The target is the nucleoside diphosphate kinase regulator from Pseudomonadaceae, possibly a single domain of it. Every complex here is a model, and every binding outcome is a prediction drawn from those models.

Target sequence: MRQIAQPIITQTDYQQLDRLLDSLEEFGPAAEALEEELERAKVVPPDEAEGVVTMHSQVHCREEGSGKEYHLRLVYPNEAREEGTVSVLTPVGSALLGQTIGQRVECTAPGGKTLHLSLLELEPTAKAVGY

Starting minibinder, 66 residues: GLTFEEFYELLAEVPSDNGEVAMQLFLKMQIIYYKYKEGEMTEEEALEELEKLKEEYLEEIRAAEQ

The two are predicted to dock like this:
């Protein structure tokens, strides 16, 4: 049984993420994971991404090992300087991208521990997506 | 300059059998890293902040064991 569902990525996000990867001076494990994710992705118009974690989505999730809940906004690296943000170029961020509410994702934390995050809901954001 | 993976490795020494500790370390370290990369912190300031972060969680772990 496959562990990873096909990620769903909007056309705009795909283009911007491809540019991000092309811009990197160093290509670490998170960038490799994101690149592989983009290769597997179903690229869709924005109106076909209902319930999907996209760039700038506000995500309510639960870390299953501890039961603690988090409210995270998935952002580009240059935006990841505020509390509550997660860069797409991190193990947590790349694992969230393109996944659907109701799914559980896995990612690696500092020290090598595998985290299991259940995606509970997408929340309204204070910042408009896109333009 | 320091890479994201080097930041990760510096925190790998915190004993983290608990997903809450692991998640909190990640979230806080990421903010320090990107402030450093964007020029809001020097390398020395970022390393100092990471050391404070490590000590905070080590103190919490010790207190919980008492």
């Amino acid at each position: 049984m496959r562990q990873i569902a096909q990620p769903i990525i909007t056309q705009t996000d795909y283009q911007q993420l491809d540019r991000l990867l092309d811009s990197l001076e160093e290509f670490g494990p998170a960038a490799e994971a994101l690149e592989e994710e983009l290769e597997r992705a179903k690229v869709v118009p924005p109106d076909e991404a209902e319930g999907v974690v996209t760039m700038h989505s506000q995500v309510h999730c639960r870390e299953e090992g501890s039961g603690k809940e988090y409210h995270l906004r998935l952002v580009y690296p240059n935006e990841a300087r505020e509390e509550g943000t997660v860069s797409v170029l991190t193990p947590v961020g790349s694992a969230l991208l393109g996944q659907t509410i109701g799914q559980r994702v896995e990612c690696t934390a500092p020290g090598g521990k595998t985290l299991h995050l259940s995606l509970l809901e997408l929340e309204p954001t204070a910042k408009a997506v896109g333009y | 300059g320091l890479t994201f993976e080097e930041f990760y490795e510096l925190l790998a020494e915190v004993p983290s059998d608990n997903g809450e500790v692991a998640m909190q370390l990640f979230l806080k370290m990421q903010i320090i890293y990107y402030k450093y990369k964007e020029g809001e912190m020097t390398e020395e300031e970022a390393l100092e902040e990471l050391e404070k972060l490590k000590e905070e969680y080590l103190e919490e772990i010790r207190a919980a064991e008492q």

The binder's helix 2 supplies most of the interface. Its M23, F26 and L27 cover a largely hydrophobic patch formed by target Y70, L72, V86, V92 and P110. Binder Q30 hydrogen-bonds to the backbone of target T85 and S87, Y34 hydrogen-bonds to target S87, and loop residue E40 forms a salt bridge with target R81. Helix 1 rests against target P29, P91 and P110. This design is the first lead.

## Trial 1

My read on F4I+F26Q+Y34H: probably no real difference in affinity. In helix 1, I4 only grazes the target. In helix 2, Q26 gives up target V86 and T90, while H34 preserves the hydrogen bond to target S87. New contacts from binder M23 and L27 may offset the losses. The starting design remains the current lead.

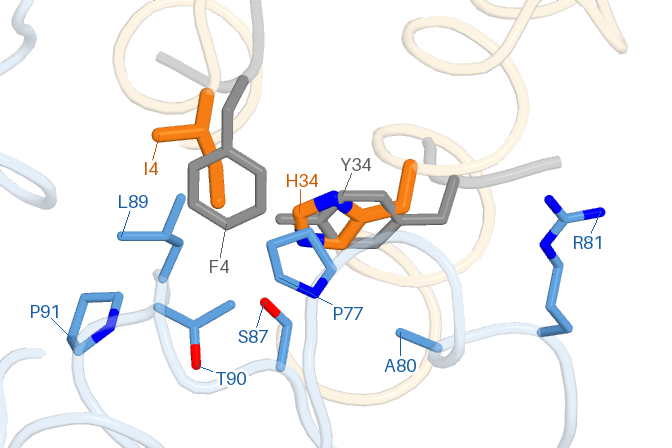
Y34H and F4I near target P77, S87 and T90, with old side chains gray, new ones orange and target residues blue. Only one of the repeated predictions is pictured each time, with dashes for its possible hydrogen bonds; the text follows the consensus of the predictions, so the two can differ.

## Trial 2

If G19N+Q24D is introduced, binding is predicted to improve. Both helix 2 positions previously made only glancing contact. N19 now hydrogen-bonds to target E63 and K113, while D24 forms a salt bridge with target K68 and a hydrogen bond with target Y70. These polar pairings plausibly share the credit, and both mutations are carried forward.

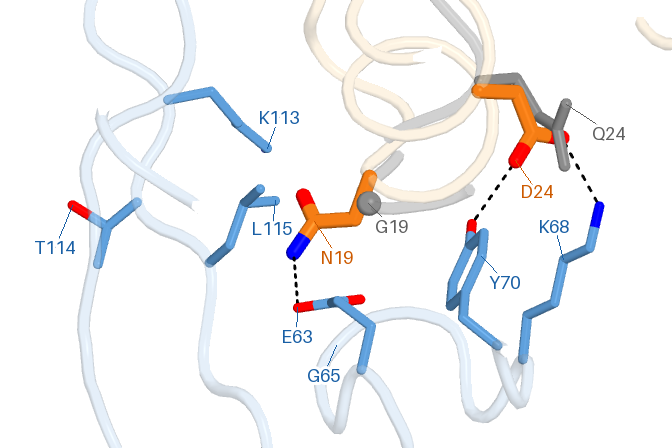
G19N and Q24D near target E63, K68, Y70 and K113.

## Trial 3

For Q30T, we'd expect weaker binding than the current lead's. The hydrogen bonds to the backbone of target T85 and S87 disappear, probably because threonine is too short to reach that strand. The mutation is dropped.

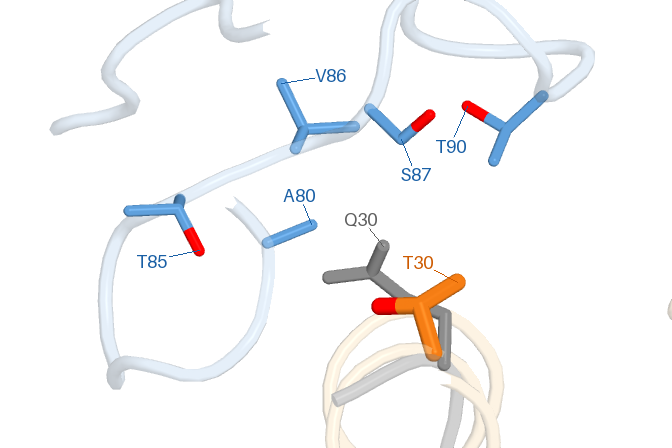
Q30T near target T85, V86 and S87.

## Trial 4

Introducing D17Q+N19W+K35Q lowers predicted affinity. Loop position 17 loses its backbone hydrogen bond to target K113. W19 covers similar ground to asparagine but lacks its hydrogen bonds to target E63 and K113. Q35 gains one to the backbone of target R81, apparently too little to compensate. None is kept.

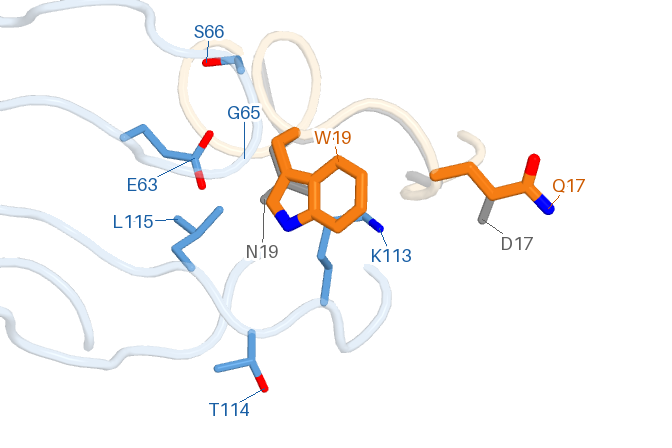
N19W and D17Q near target E63 and K113.

## Trial 5

My read on Y8E+F26M+Y34F: probably a gain in affinity. F34 gives up the hydrogen bond to target S87 but extends its contacts to target L89 and T90. M26 sits against target V92, A109 and P110, while E8 in helix 1 hardly engages. A better nonpolar fit may explain the gain, though no mutation is isolated. All three join the current lead.

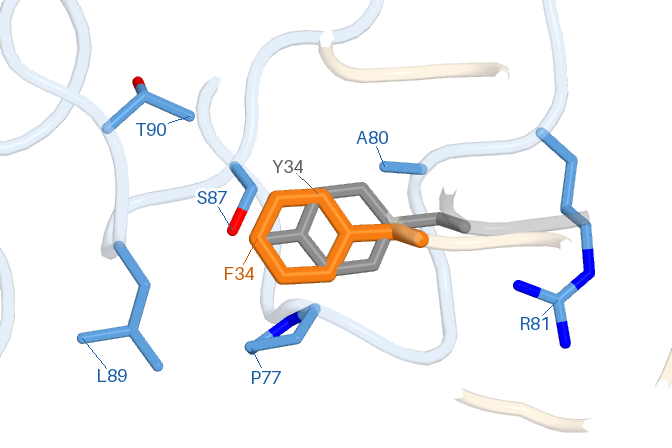
Y34F near target P77, S87, L89 and T90.

## Trial 6

If N19M+I31F+E38D is introduced, binding is expected to weaken. Methionine cannot reproduce N19's hydrogen bonds to target E63 and K113. F31 adds contact with target A80 and E83, and D38 forms a salt bridge with target R81, yet the combination falls short and is set aside.

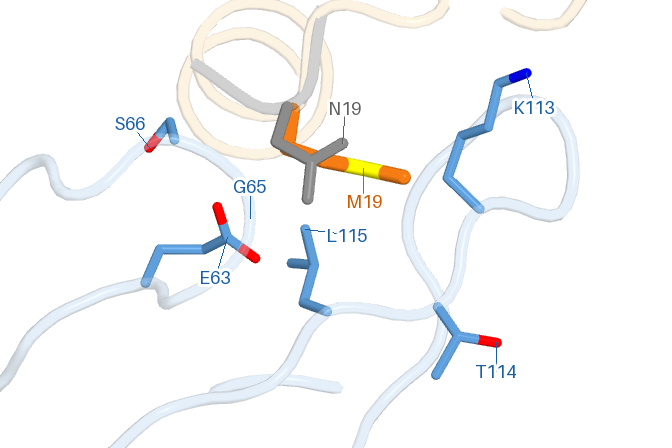
N19M near target E63 and K113.

## Trial 7

For L27F, we'd expect weaker binding than the current lead's. The ring touches the same target residues as leucine, Y70, L72 and V86, but binder M23 loses target V92 and binder D24 loses its hydrogen bond to target Y70. The extra bulk seems to displace its neighbors, so leucine stays.

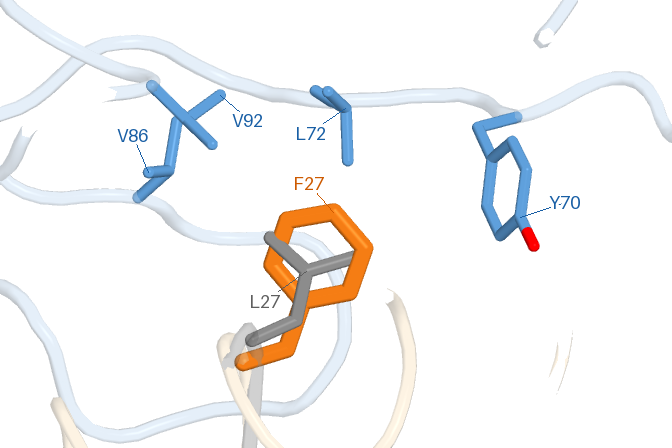
L27F near target Y70, L72 and V86.

## Trial 8

Introducing E20T leaves predicted affinity about unchanged. T20 still touches target K68 but loses the salt bridge, perhaps dispensable because binder D24 pairs with the same lysine. The current lead keeps E20.

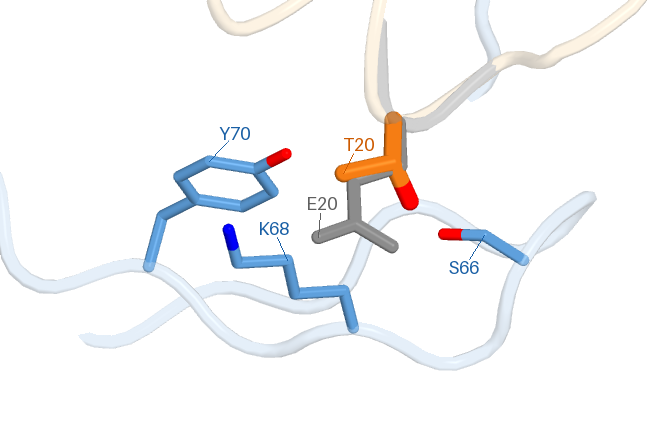
E20T near target S66, K68 and Y70.

## Trial 9

My read on E20V+Q30R: probably a large loss in affinity. V20 forfeits the salt bridge to target K68, which was tolerated with threonine. That points toward R30, which loses the backbone hydrogen bonds to target T85 and S87. Binder F4 and E5 also lose contacts. Neither mutation is kept.

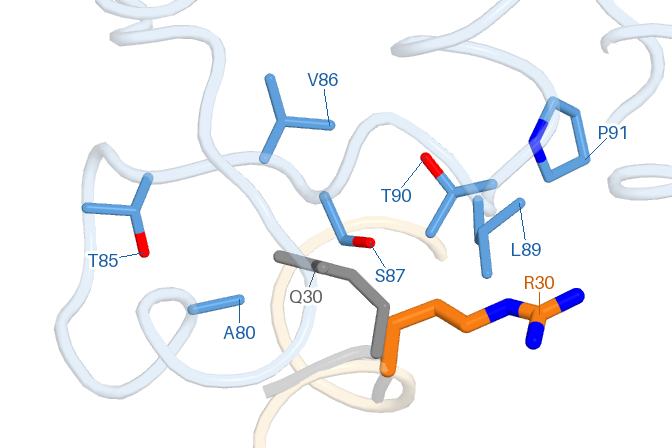
Q30R near target T85, S87 and T90.

## Trial 10

If A22V+F34L+E40Q is introduced, binding is predicted to weaken. V22, in helix 2, remains as peripheral as alanine. L34 shifts away from target S87, L89 and T90, and neutral Q40 loses the salt bridge to target R81, although binder E38 picks one up. The current lead stands.

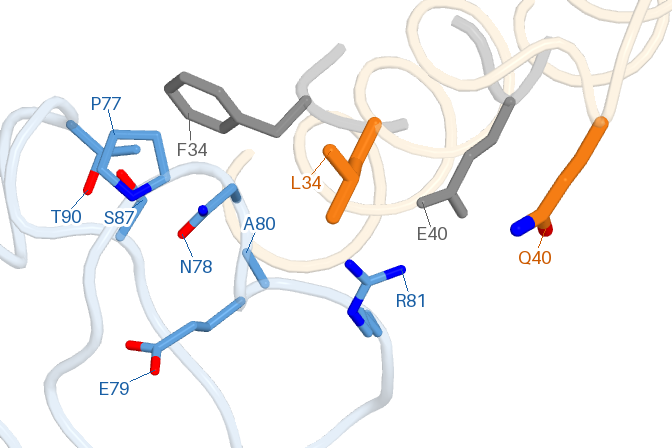
F34L and E40Q near target A80, R81 and S87.

## Trial 11

For D17A+L27F, we'd expect weaker binding than the current lead's. A17 has no lasting target contact, so the backbone bond to target K113 goes. F27 loses target V86 and again comes with lost contacts at binder M23 and D24. Since L27F is unfavorable alone, D17A's share is unclear. Both are dropped.

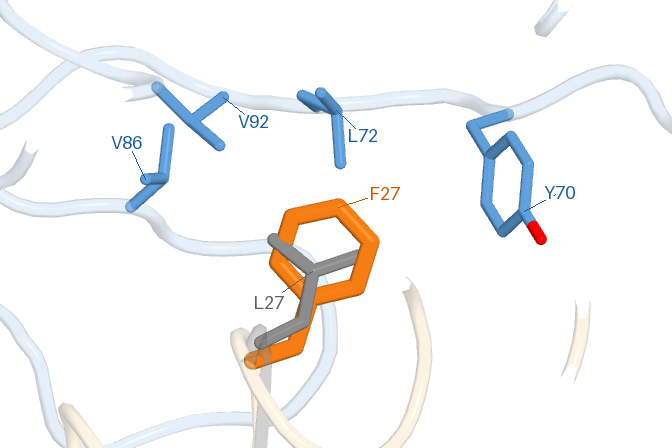
L27F near target Y70, L72, V86 and V92.

## Trial 12

Introducing L11F+F34R sharply lowers predicted affinity. In helix 1, F11 leaves target P110 and merely brushes target G111. R34 hydrogen-bonds to the backbone of target A80 but abandons target S87, L89 and T90, and its positive charge beside target R81 may be repulsive. Neither is adopted.

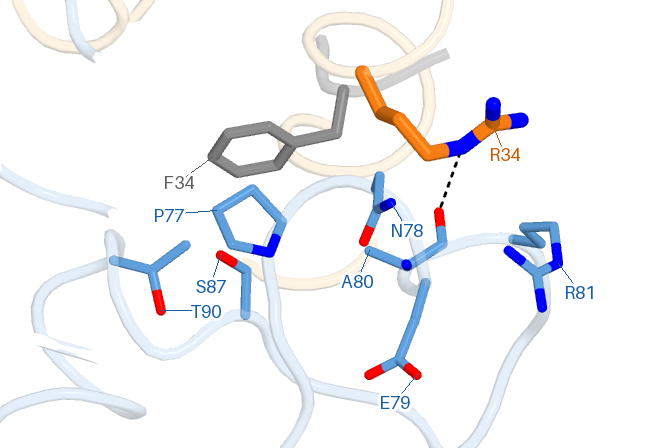
F34R near target N78, A80 and R81.

## Trial 13

My read on L11V: probably a gain in affinity. Valine keeps the contact with target P110, and binder A12 now reaches that proline too. The smaller side chain may let helix 1 settle closer. V11 enters the current lead.

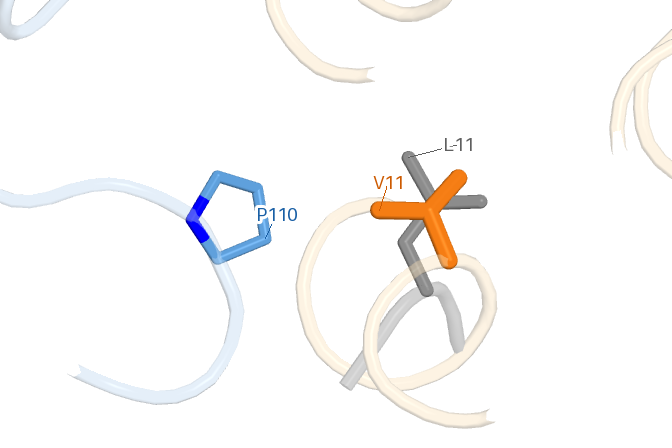
L11V beside target P110.

## Trial 14

If L27R+M29I+I31D is introduced, binding is expected to weaken greatly. R27 leaves target Y70, L72 and V86, a patch poorly suited to a charge. D31 loses isoleucine's contacts with target R81 and E82, possibly repelled by the nearby glutamates. I29, like methionine, only skims target P110. All are discarded.

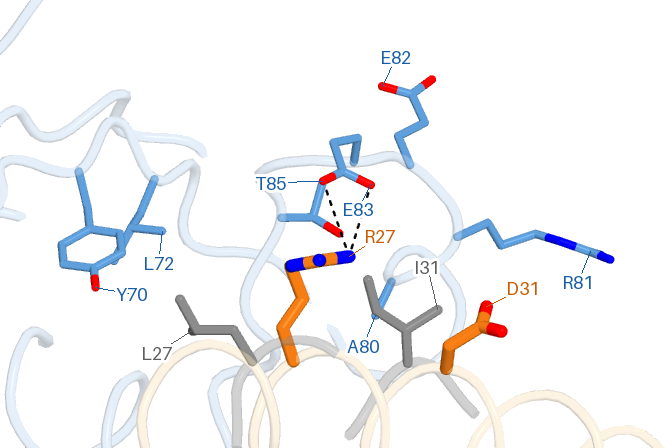
L27R and I31D near target Y70, L72, R81 and E82.

## Trial 15

For E5V+D24Y, we'd expect weaker binding than the current lead's. V5 retains helix 1's contact with target P29, but Y24 finds no stable partner. Losing aspartate's salt bridge to target K68 and hydrogen bond to target Y70 is the likelier cost. The current lead is unchanged.

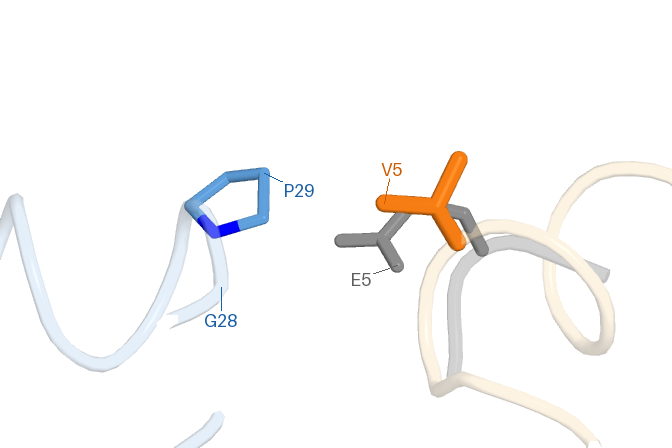
E5V near target G28 and P29.

## Trial 16

Introducing M26F+F34G leaves predicted affinity about the same. F26 spreads onto target V86 and T90, while glycine gives up nearly all the contact at position 34. One change may offset the other, but the contacts don't fully explain why removing the ring is tolerated. The pair is not adopted.

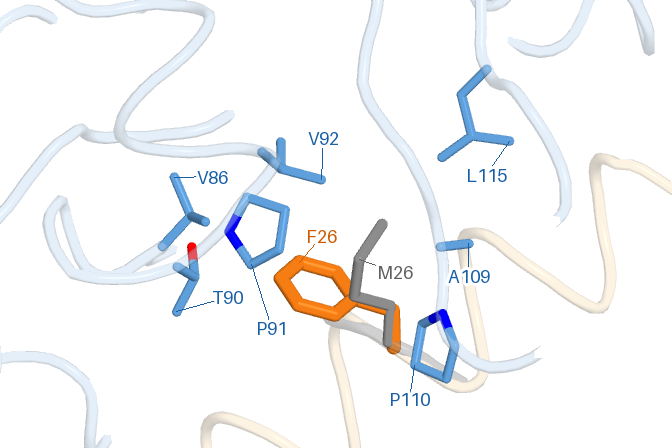
M26F near target V86, T90, V92 and P110.

## Trial 17

My read on A12Q+N19S+M26N: probably a loss in affinity. Q12 moves from target P110 to G111. S19 hydrogen-bonds to target E63 and the S66 backbone but no longer reaches K113. Polar N26 keeps only target P110, losing P91, V92 and A109, which likely favor a nonpolar partner. None is kept.

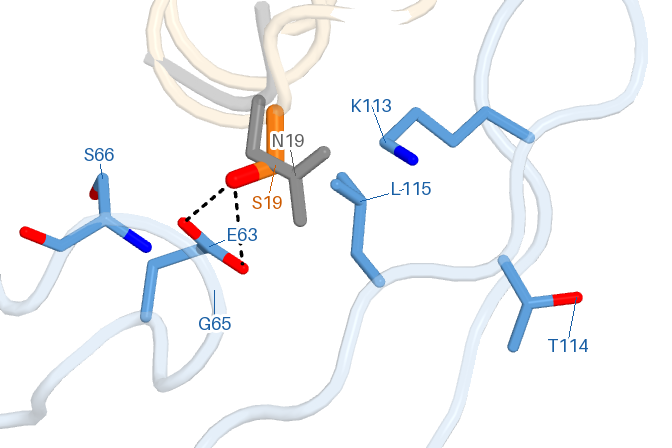
N19S near target E63, S66 and K113.

## Trial 18

If F34L is introduced, binding is predicted to weaken. As in trial 10, leucine trades target S87, L89 and T90 for N78 and R81, and binder K35 loses its contact with target R81. Given the glycine result, misplaced bulk may matter as much as the missing ring. F34 stays.

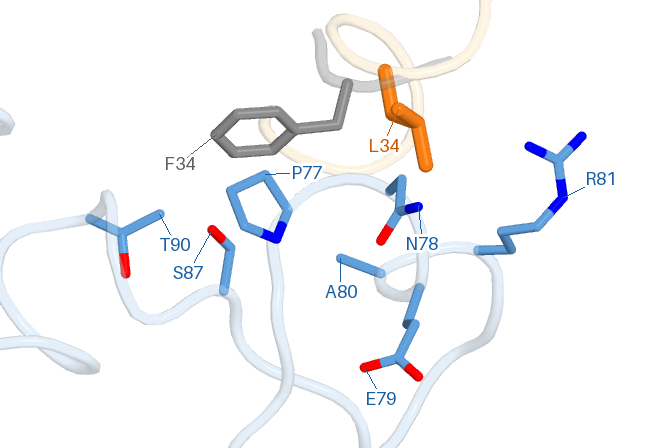
F34L near target N78, R81, S87 and T90.

## What the target wants

The best design comes from trial 13 and carries Y8E+L11V+G19N+Q24D+F26M+Y34F. It is predicted to bind far better than the start, with a confidently modeled interface.

Final sequence: GLTFEEFEELVAEVPSDNNEVAMDLMLKMQIIYFKYKEGEMTEEEALEELEKLKEEYLEEIRAAEQ

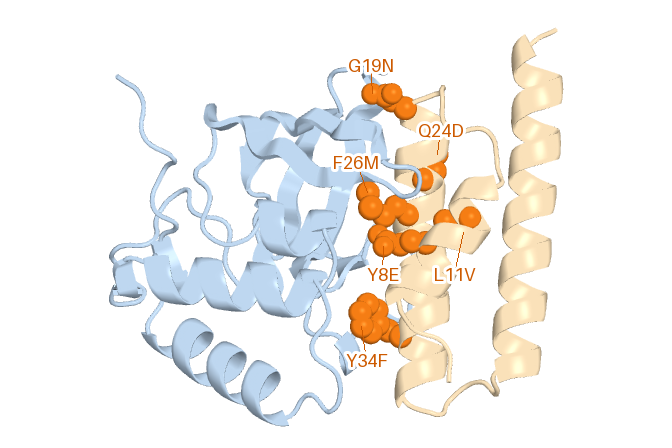
The final complex, with the target pale blue, the binder pale orange and side chains that differ from the start as orange spheres.

The predictions favor a nonpolar center on helix 2 with well-placed polar side chains around it. Binder M23, methionine or phenylalanine at 26, and leucine at 27 cover the patch around target Y70, L72, V86 and V92. Binder Q30 supplies backbone hydrogen bonds to target T85 and S87, N19 bridges target E63 and K113, and D24 pairs with target K68 and Y70. Phenylalanine suits position 34, although glycine is tolerated alongside F26. On helix 1, valine at 11 fits target P110 better than leucine, while the charge at helix 2's position 20 appears optional.

The clearest things to avoid are phenylalanine at 27, threonine at 30 and leucine at 34, each unfavorable alone. Evidence from combined mutations also argues against replacing N19 or D24, and against arginine at 27, 30 or 34, which features in each of the largest predicted losses.